Substitutions in a nanobody against a VRR-NUC domain-containing protein

The target is a VRR-NUC domain-containing protein: MGSTLMTKEGRVQKYAKDRFEALGGLVRKLSYEGRSGAPDLLVILPGGIVWFVEVKKDENTKPDPHQLREHERMRKRGANVFVVGSFKQVDDLIASYYS

The starting nanobody, numbered sequentially rather than by an antibody scheme: EVQLQASGGGLVQAGGSLRLSCAASGSILYINIAAWYRQSPGKERELVAKSVGGNTRYADSVKGRFTISNDAAKNTVDLQMNSLKPEDTAVYYCNAYIEVLVRGIVSNENVWGQGTQVTVSS

All structures, and all verdicts on whether binding rises, falls or holds, are computed rather than measured.

The first step, Tyr97Phe in the binder's CDR3, leaves predicted affinity about the same and is not kept. Either ring lies against Asp92, Leu93 and Ser96 on a target helix, so the hydroxyl appears dispensable.

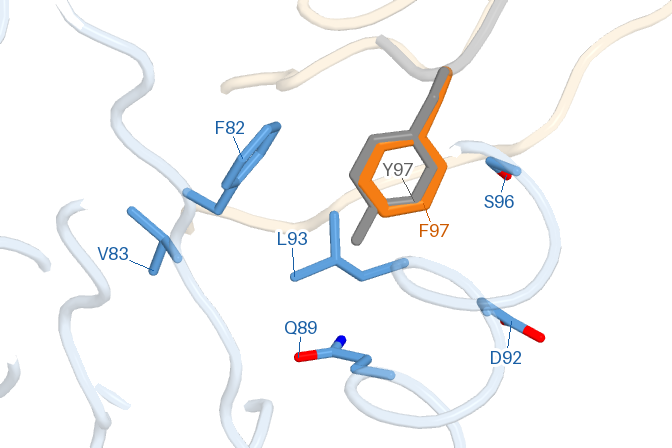
Binder Tyr97Phe near target Asp92, Leu93 and Ser96, with the old side chain gray, the new one orange and target residues blue. Here and below, any dashes link polar atoms that lie close in one sampled model; the text follows the consensus of the predictions, so the two can differ.

Tyr30Asn in CDR1 underperforms in silico, and the starting sequence remains the working design. Both side chains touch target Arg75, though the small amide may cover the arginine less well than a ring does.

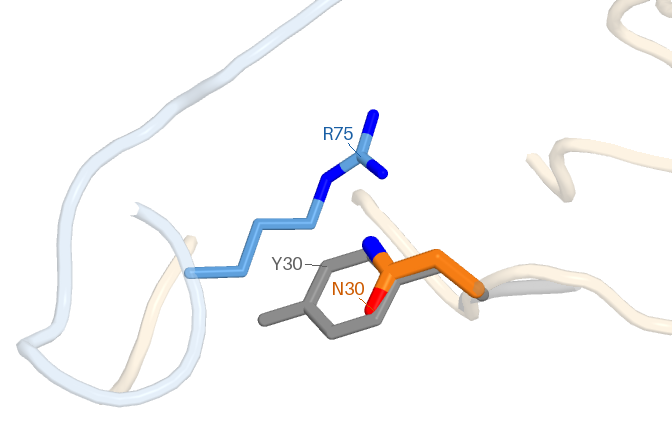
Tyr30Asn beside target Arg75.

With Val52Ala in CDR2, predicted affinity rises, and the substitution enters the working design. Alanine keeps valine's contact with target Tyr97, while the backbone of binder Gly53 gains a hydrogen bond to target Asn80. A smaller side chain probably lets the loop settle closer to that strand.

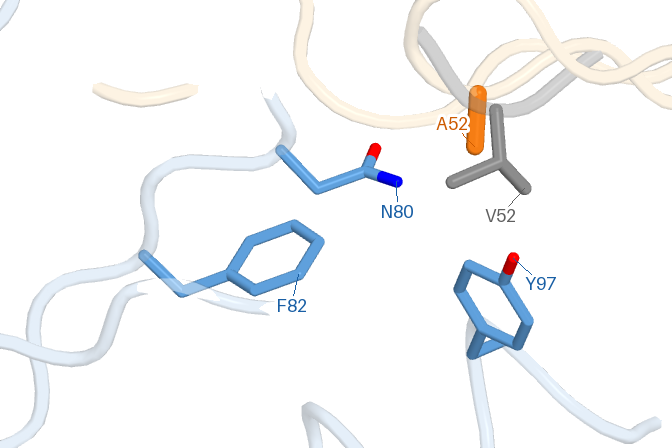
Val52Ala with target Asn80, Phe82 and Tyr97.

Binder Tyr97Ile brings a large predicted loss and is dropped. Tyrosine rests on target Asp92, Leu93 and Ser96, whereas the variant cannot be placed reliably on the target. A branched aliphatic side chain may be a poor replacement for a flat ring here.

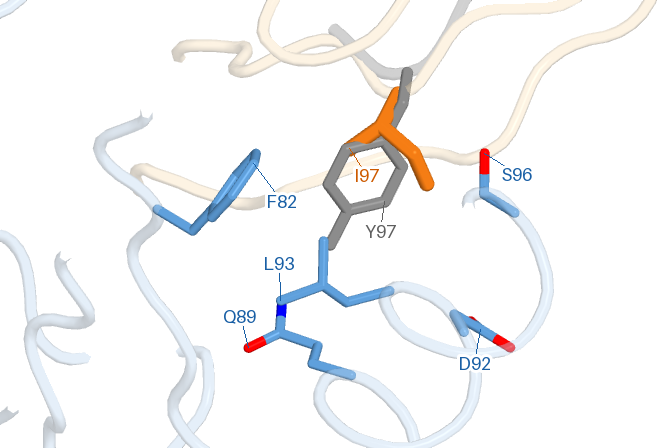
Binder Tyr97Ile with target Asp92, Leu93 and Ser96.

Binder Tyr97Phe, now tried alongside Ala52, leaves computed binding essentially level and is not adopted. The ring keeps the same helix contacts, and a new hydrogen bond from binder Asn55 to target Asn80 brings no evident benefit.

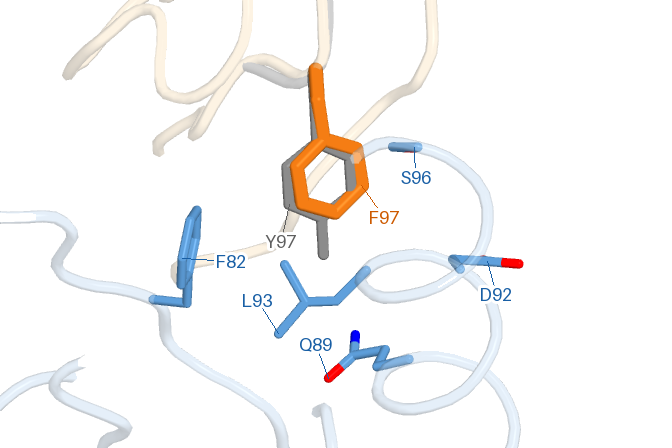
Binder Tyr97Phe among target Phe82, Asp92, Leu93 and Ser96.

The next step combines Asn55Ile, Arg57Ser and Tyr97Ser in the binder, and predicted affinity falls steeply, so none is kept. Beforehand, Asn55 grazes target Asn80 and Tyr97, Arg57 hydrogen-bonds to the backbone of target Ser99, and the binder's Tyr97 lies on the helix. The variant yields no trustworthy model of the complex. Losing the ring would fit the isoleucine result, but the three effects cannot be separated.

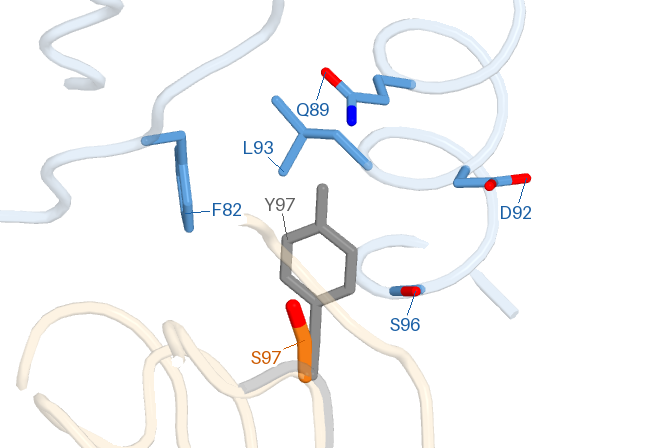
Binder Tyr97Ser, laid onto the earlier design's pose, near target Asp92, Leu93 and Ser96.

Ile33Leu in CDR1 sends computed binding sharply down, and isoleucine stays. Both isomers touch target Phe82, Ser96 and Tyr97, so the contacts do not explain the loss. This largely aromatic patch may be sensitive to where the side chain branches.

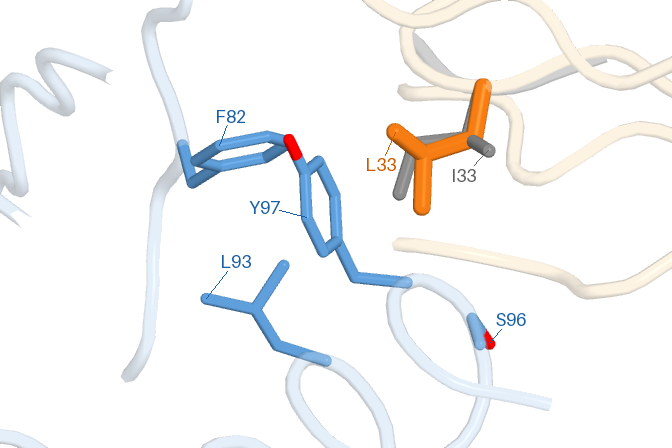
Ile33Leu against target Phe82, Leu93, Ser96 and Tyr97.

Asn55Thr in CDR2 gives a predicted loss and is set aside. Asparagine brushes target Asn80 and Tyr97, while threonine makes no lasting contact, perhaps because its polar group has less reach.

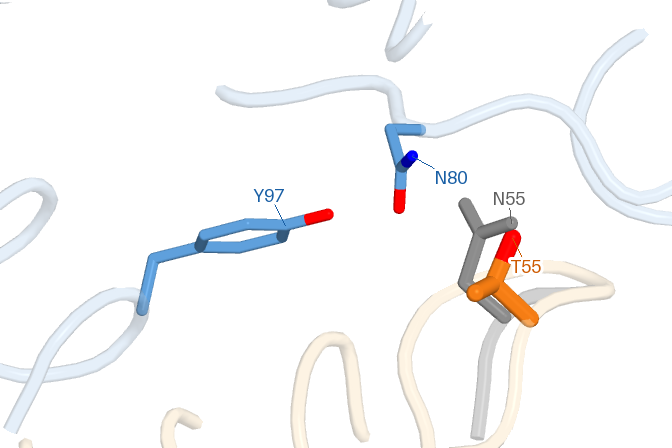
Asn55Thr near target Asn80 and Tyr97.

Together, Tyr30Asn, Asn32Gln and Val106Pro underperform badly in silico and are discarded. Binder residues 30 and 32 still meet target Arg75 and Phe82, respectively. In CDR3, proline keeps valine's contact with target Pro63 but loses Val83. Binder Lys50 gives up a hydrogen bond to target Ser99, whose backbone gains one from binder Tyr37. No single substitution can be blamed.

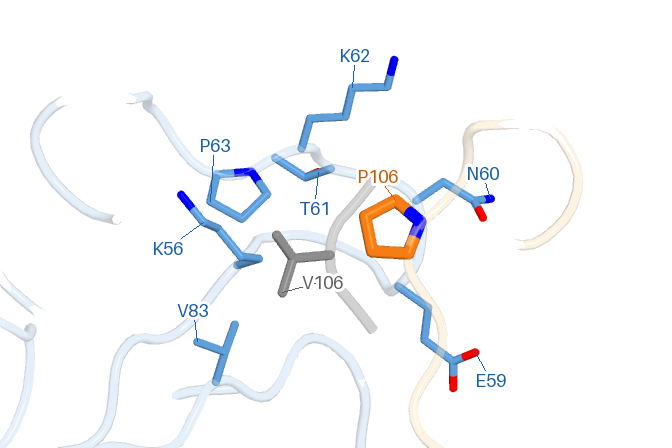
Val106Pro with target Lys56, Pro63 and Val83.

Combining Tyr30Asn, Gly54Val and Tyr97Phe produces a predicted gain, and all three join the working design. Asn30 stays against target Arg75, and Phe97 against the helix. In CDR2, Val54 preserves glycine's backbone-to-backbone hydrogen bond with target Gly78 and adds packing there, while binder Asn55 gains contact with target Ile49 and a hydrogen bond to Asn80. A snugger CDR2 is a plausible reason, since neither other substitution helps alone, but Gly54Val is not tested by itself.

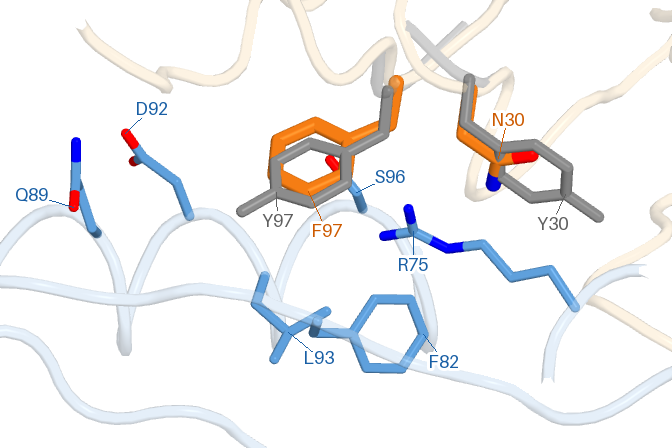
Binder Tyr97Phe and Tyr30Asn with target Arg75, Asp92, Leu93 and Ser96.

With Asn30Glu, Ala52Ser and Val106Trp, computed binding goes down, and the working design stands. Glu30 adds a salt bridge to target Arg75, and Ser52 a hydrogen bond to target Asn80. Trp106 spreads over target Lys56, Thr61, Lys62 and Pro63, but lacks valine's backbone hydrogen bond to Lys56 and its contact with Val83. The new polar pairings may not repay those losses and the cost of shedding water.

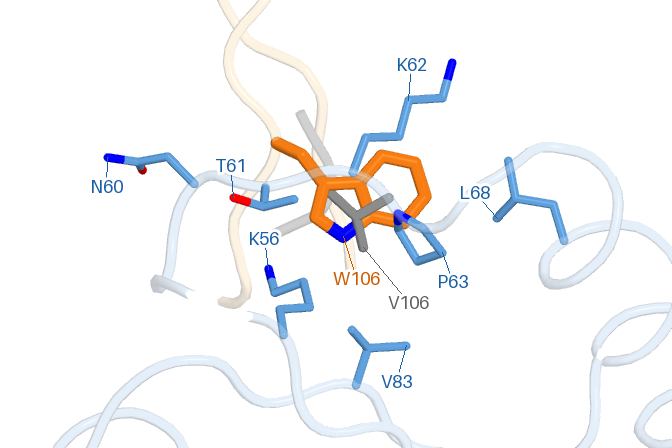
Val106Trp among target Lys56, Thr61, Lys62, Pro63 and Val83.

Glu99Ile in CDR3 causes a large predicted loss and is rejected. Glutamate forms a salt bridge with target Arg75, whereas isoleucine only skims Arg75 and Val81. Binder Asn32 and Lys50 gain hydrogen bonds, but Val54 and Asn55 lose theirs to target Gly78 and Asn80. The charge pair may therefore help seat the binder as a whole.

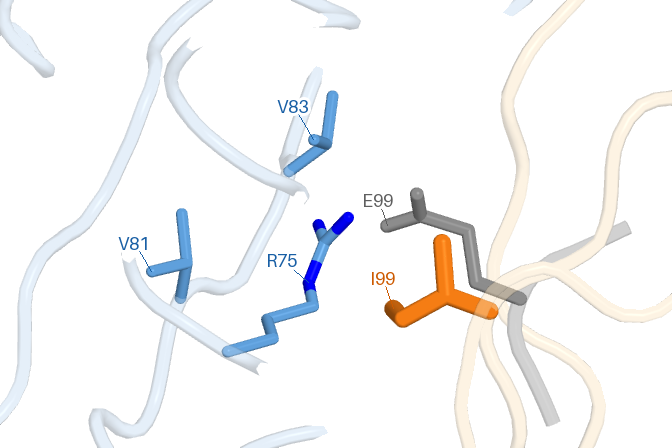
Glu99Ile near target Arg75, Val81 and Val83.

Ile105Val in CDR3 makes little difference to predicted affinity, so isoleucine remains. Either residue leans on Asn60 in a target loop, suggesting that the extra carbon adds little.

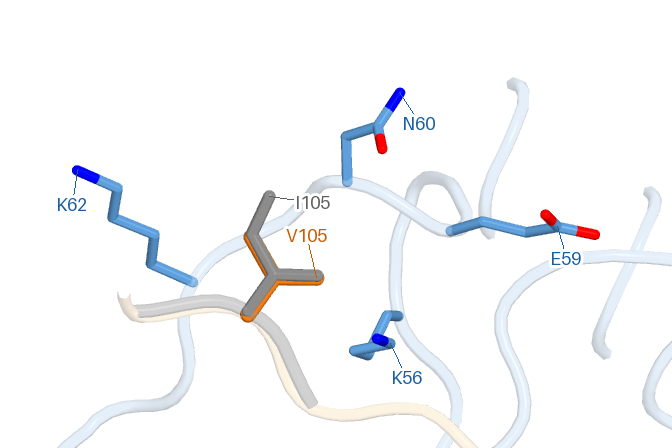
Ile105Val beside target Glu59, Asn60 and Lys62.

Asn30Tyr, Val106Asp and Asn110Gln jointly underperform in silico and are not carried forward. Residue 30 still touches target Arg75, and residue 110 still hydrogen-bonds to target Ser96. Asp106 adds a salt bridge with target Lys56 but leaves Val83, which binder Glu99 now touches. A charge may be costly beside that nonpolar surface, although this step does not isolate it.

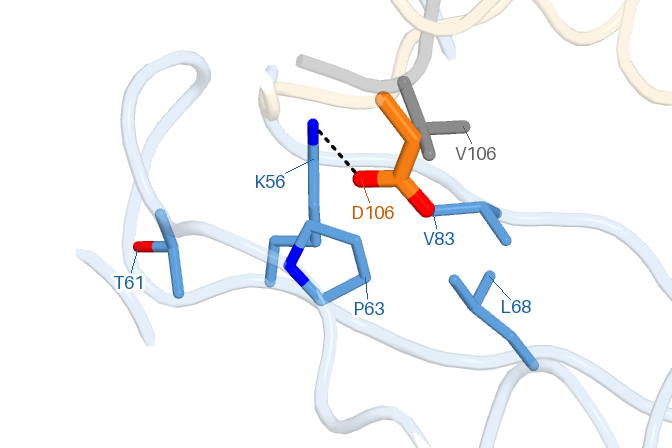
Val106Asp with target Lys56, Pro63 and Val83.

After Gly53Leu, Phe97Leu and Glu99Asp, predicted affinity falls, leaving the working design unchanged. Leu53 rests on target Gly78 and Asn80 in place of glycine's backbone hydrogen bond to Asn80, and binder Val54 loses its hold on Gly78. Leu97 reaches target Leu93 and Ser96 but not Asp92, and the shorter Asp99 no longer pairs with target Arg75. Any of these could contribute.

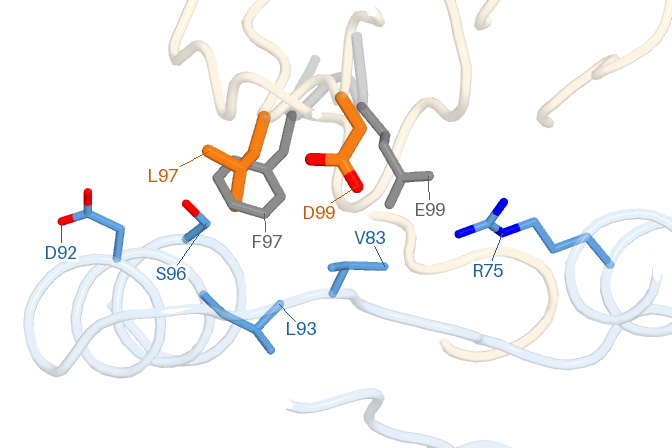
Phe97Leu and Glu99Asp with target Arg75, Asp92, Leu93 and Ser96.

Ala52Lys lowers computed binding by a wide margin, and alanine stays. Lysine still touches target Tyr97 and adds a hydrogen bond to its backbone. However, binder Gly53 and Val54 lose their backbone bonds to target Asn80 and Gly78, and binder Asn55 parts from target Ile49. The long side chain seems to prop CDR2 away from the surface.

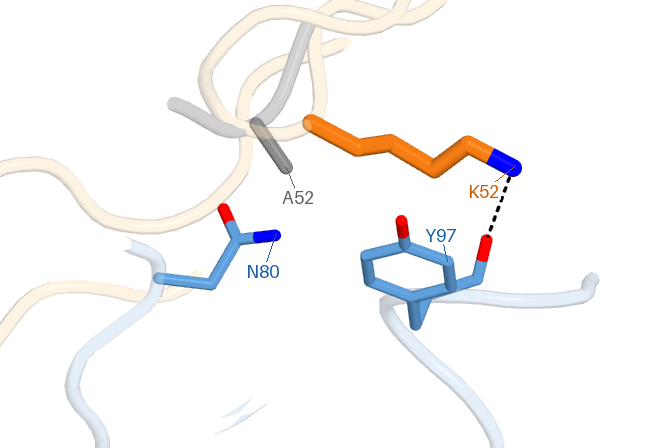
Ala52Lys near target Asn80 and Tyr97.

Asn30Pro heavily underperforms in silico and is dropped. Contact with target Arg75 persists and binder Asn32 gains a hydrogen bond to the backbone of target Val81, but CDR2 loses hydrogen bonds from Val54 and Asn55. Proline's constrained backbone may reshape CDR1 and disturb the neighbouring loop.

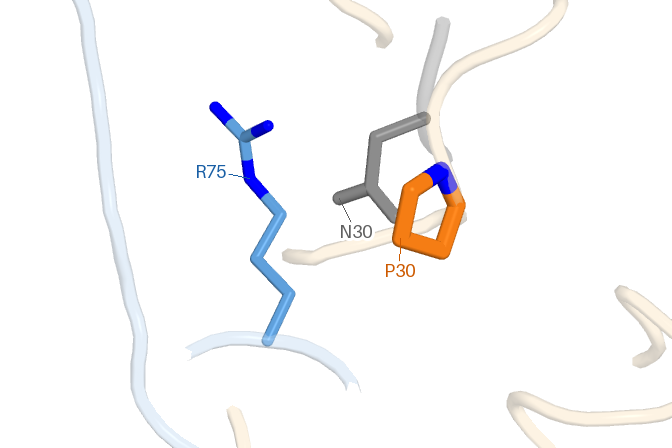
Asn30Pro beside target Arg75.

Leu29Asn in CDR1 outperforms the working design in silico and is kept. Leucine only grazes target Leu68, and asparagine only grazes target Arg75. Elsewhere, binder Lys50 gains a hydrogen bond to the backbone of target Tyr97, the binder's Ala52 backbone bonds to target Asn80, and binder Leu101 settles on Leu68, while Val106 loses its backbone bond to target Lys56. The benefit appears indirect, perhaps through a shift in how the loops sit.

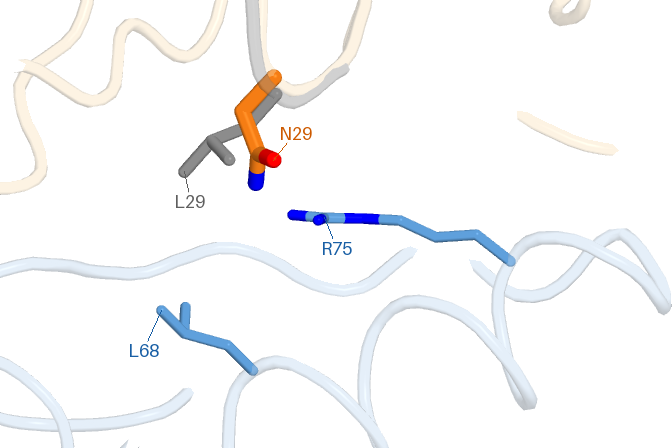
Leu29Asn with target Leu68 and Arg75.

Gly53Thr, Asn55Leu and Ile105Thr together bring a steep predicted loss and are not adopted. Thr53 still hydrogen-bonds to target Asn80 and adds contact with Gly78 and Ala79. Leu55 keeps target Ile49 but lacks asparagine's bond to Asn80, and Thr105 trades contact with target Lys62 for a light touch on Pro63. Binder Ala52 and Val54 also lose their backbone hydrogen bonds, which suggests a disturbed CDR2 without singling out a substitution.

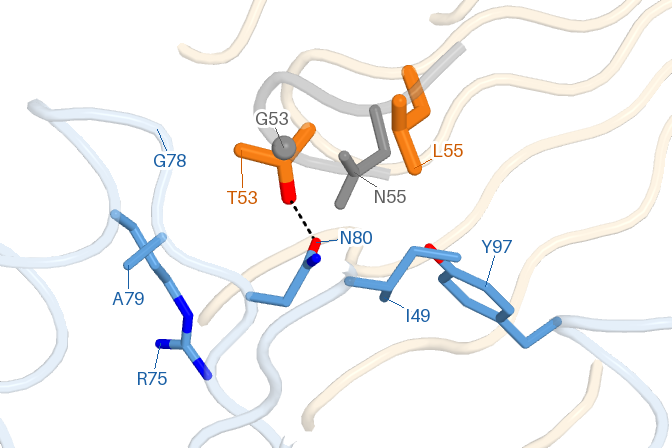
Gly53Thr and Asn55Leu with target Ile49, Gly78, Ala79 and Asn80.

The best design carries Leu29Asn, Tyr30Asn, Val52Ala, Gly54Val and Tyr97Phe, has a confidently modelled interface, and far outperforms the start in silico: EVQLQASGGGLVQAGGSLRLSCAASGSINNINIAAWYRQSPGKERELVAKSAGVNTRYADSVKGRFTISNDAAKNTVDLQMNSLKPEDTAVYYCNAFIEVLVRGIVSNENVWGQGTQVTVSS

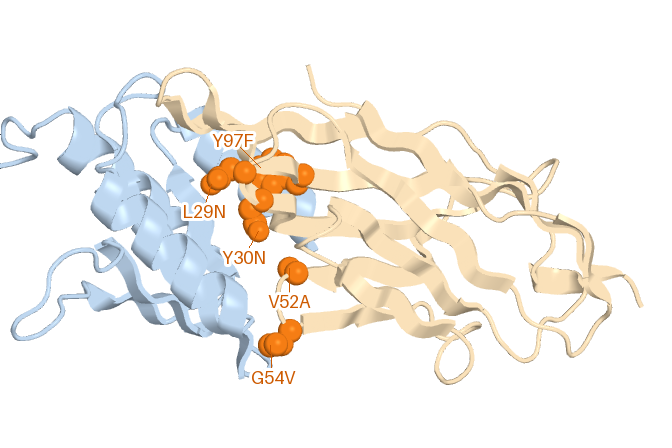
The final complex, with the target pale blue, the binder pale orange and side chains that differ from the start as orange spheres.

Against this target, the predictions favor a CDR2 that lies close to target Gly78 and Asn80, held largely by backbone hydrogen bonds. That means a small alanine at binder position 52, with Gly53, Val54 and Asn55 as the best combination seen. They also favor an aromatic ring at binder position 97 against target Asp92, Leu93 and Ser96, isoleucine at 33 against target Phe82 and Tyr97, and glutamate at 99 to reach target Arg75. Binder Lys50 and Arg57 supply hydrogen bonds to the target's C-terminal backbone. Valine at 106 spans target Pro63 and Val83, though its replacements are tested only in combinations. Asparagine is preferred to leucine at binder position 29, and 105 accepts isoleucine or valine.

The predictions disfavor lysine at binder position 52, proline at 30, leucine at 33, threonine at 55, and removal of the ring at 97 or the charge at 99. They also give little reason to pursue a new salt bridge or hydrogen bond at the expense of existing packing or the backbone bonds of CDR2.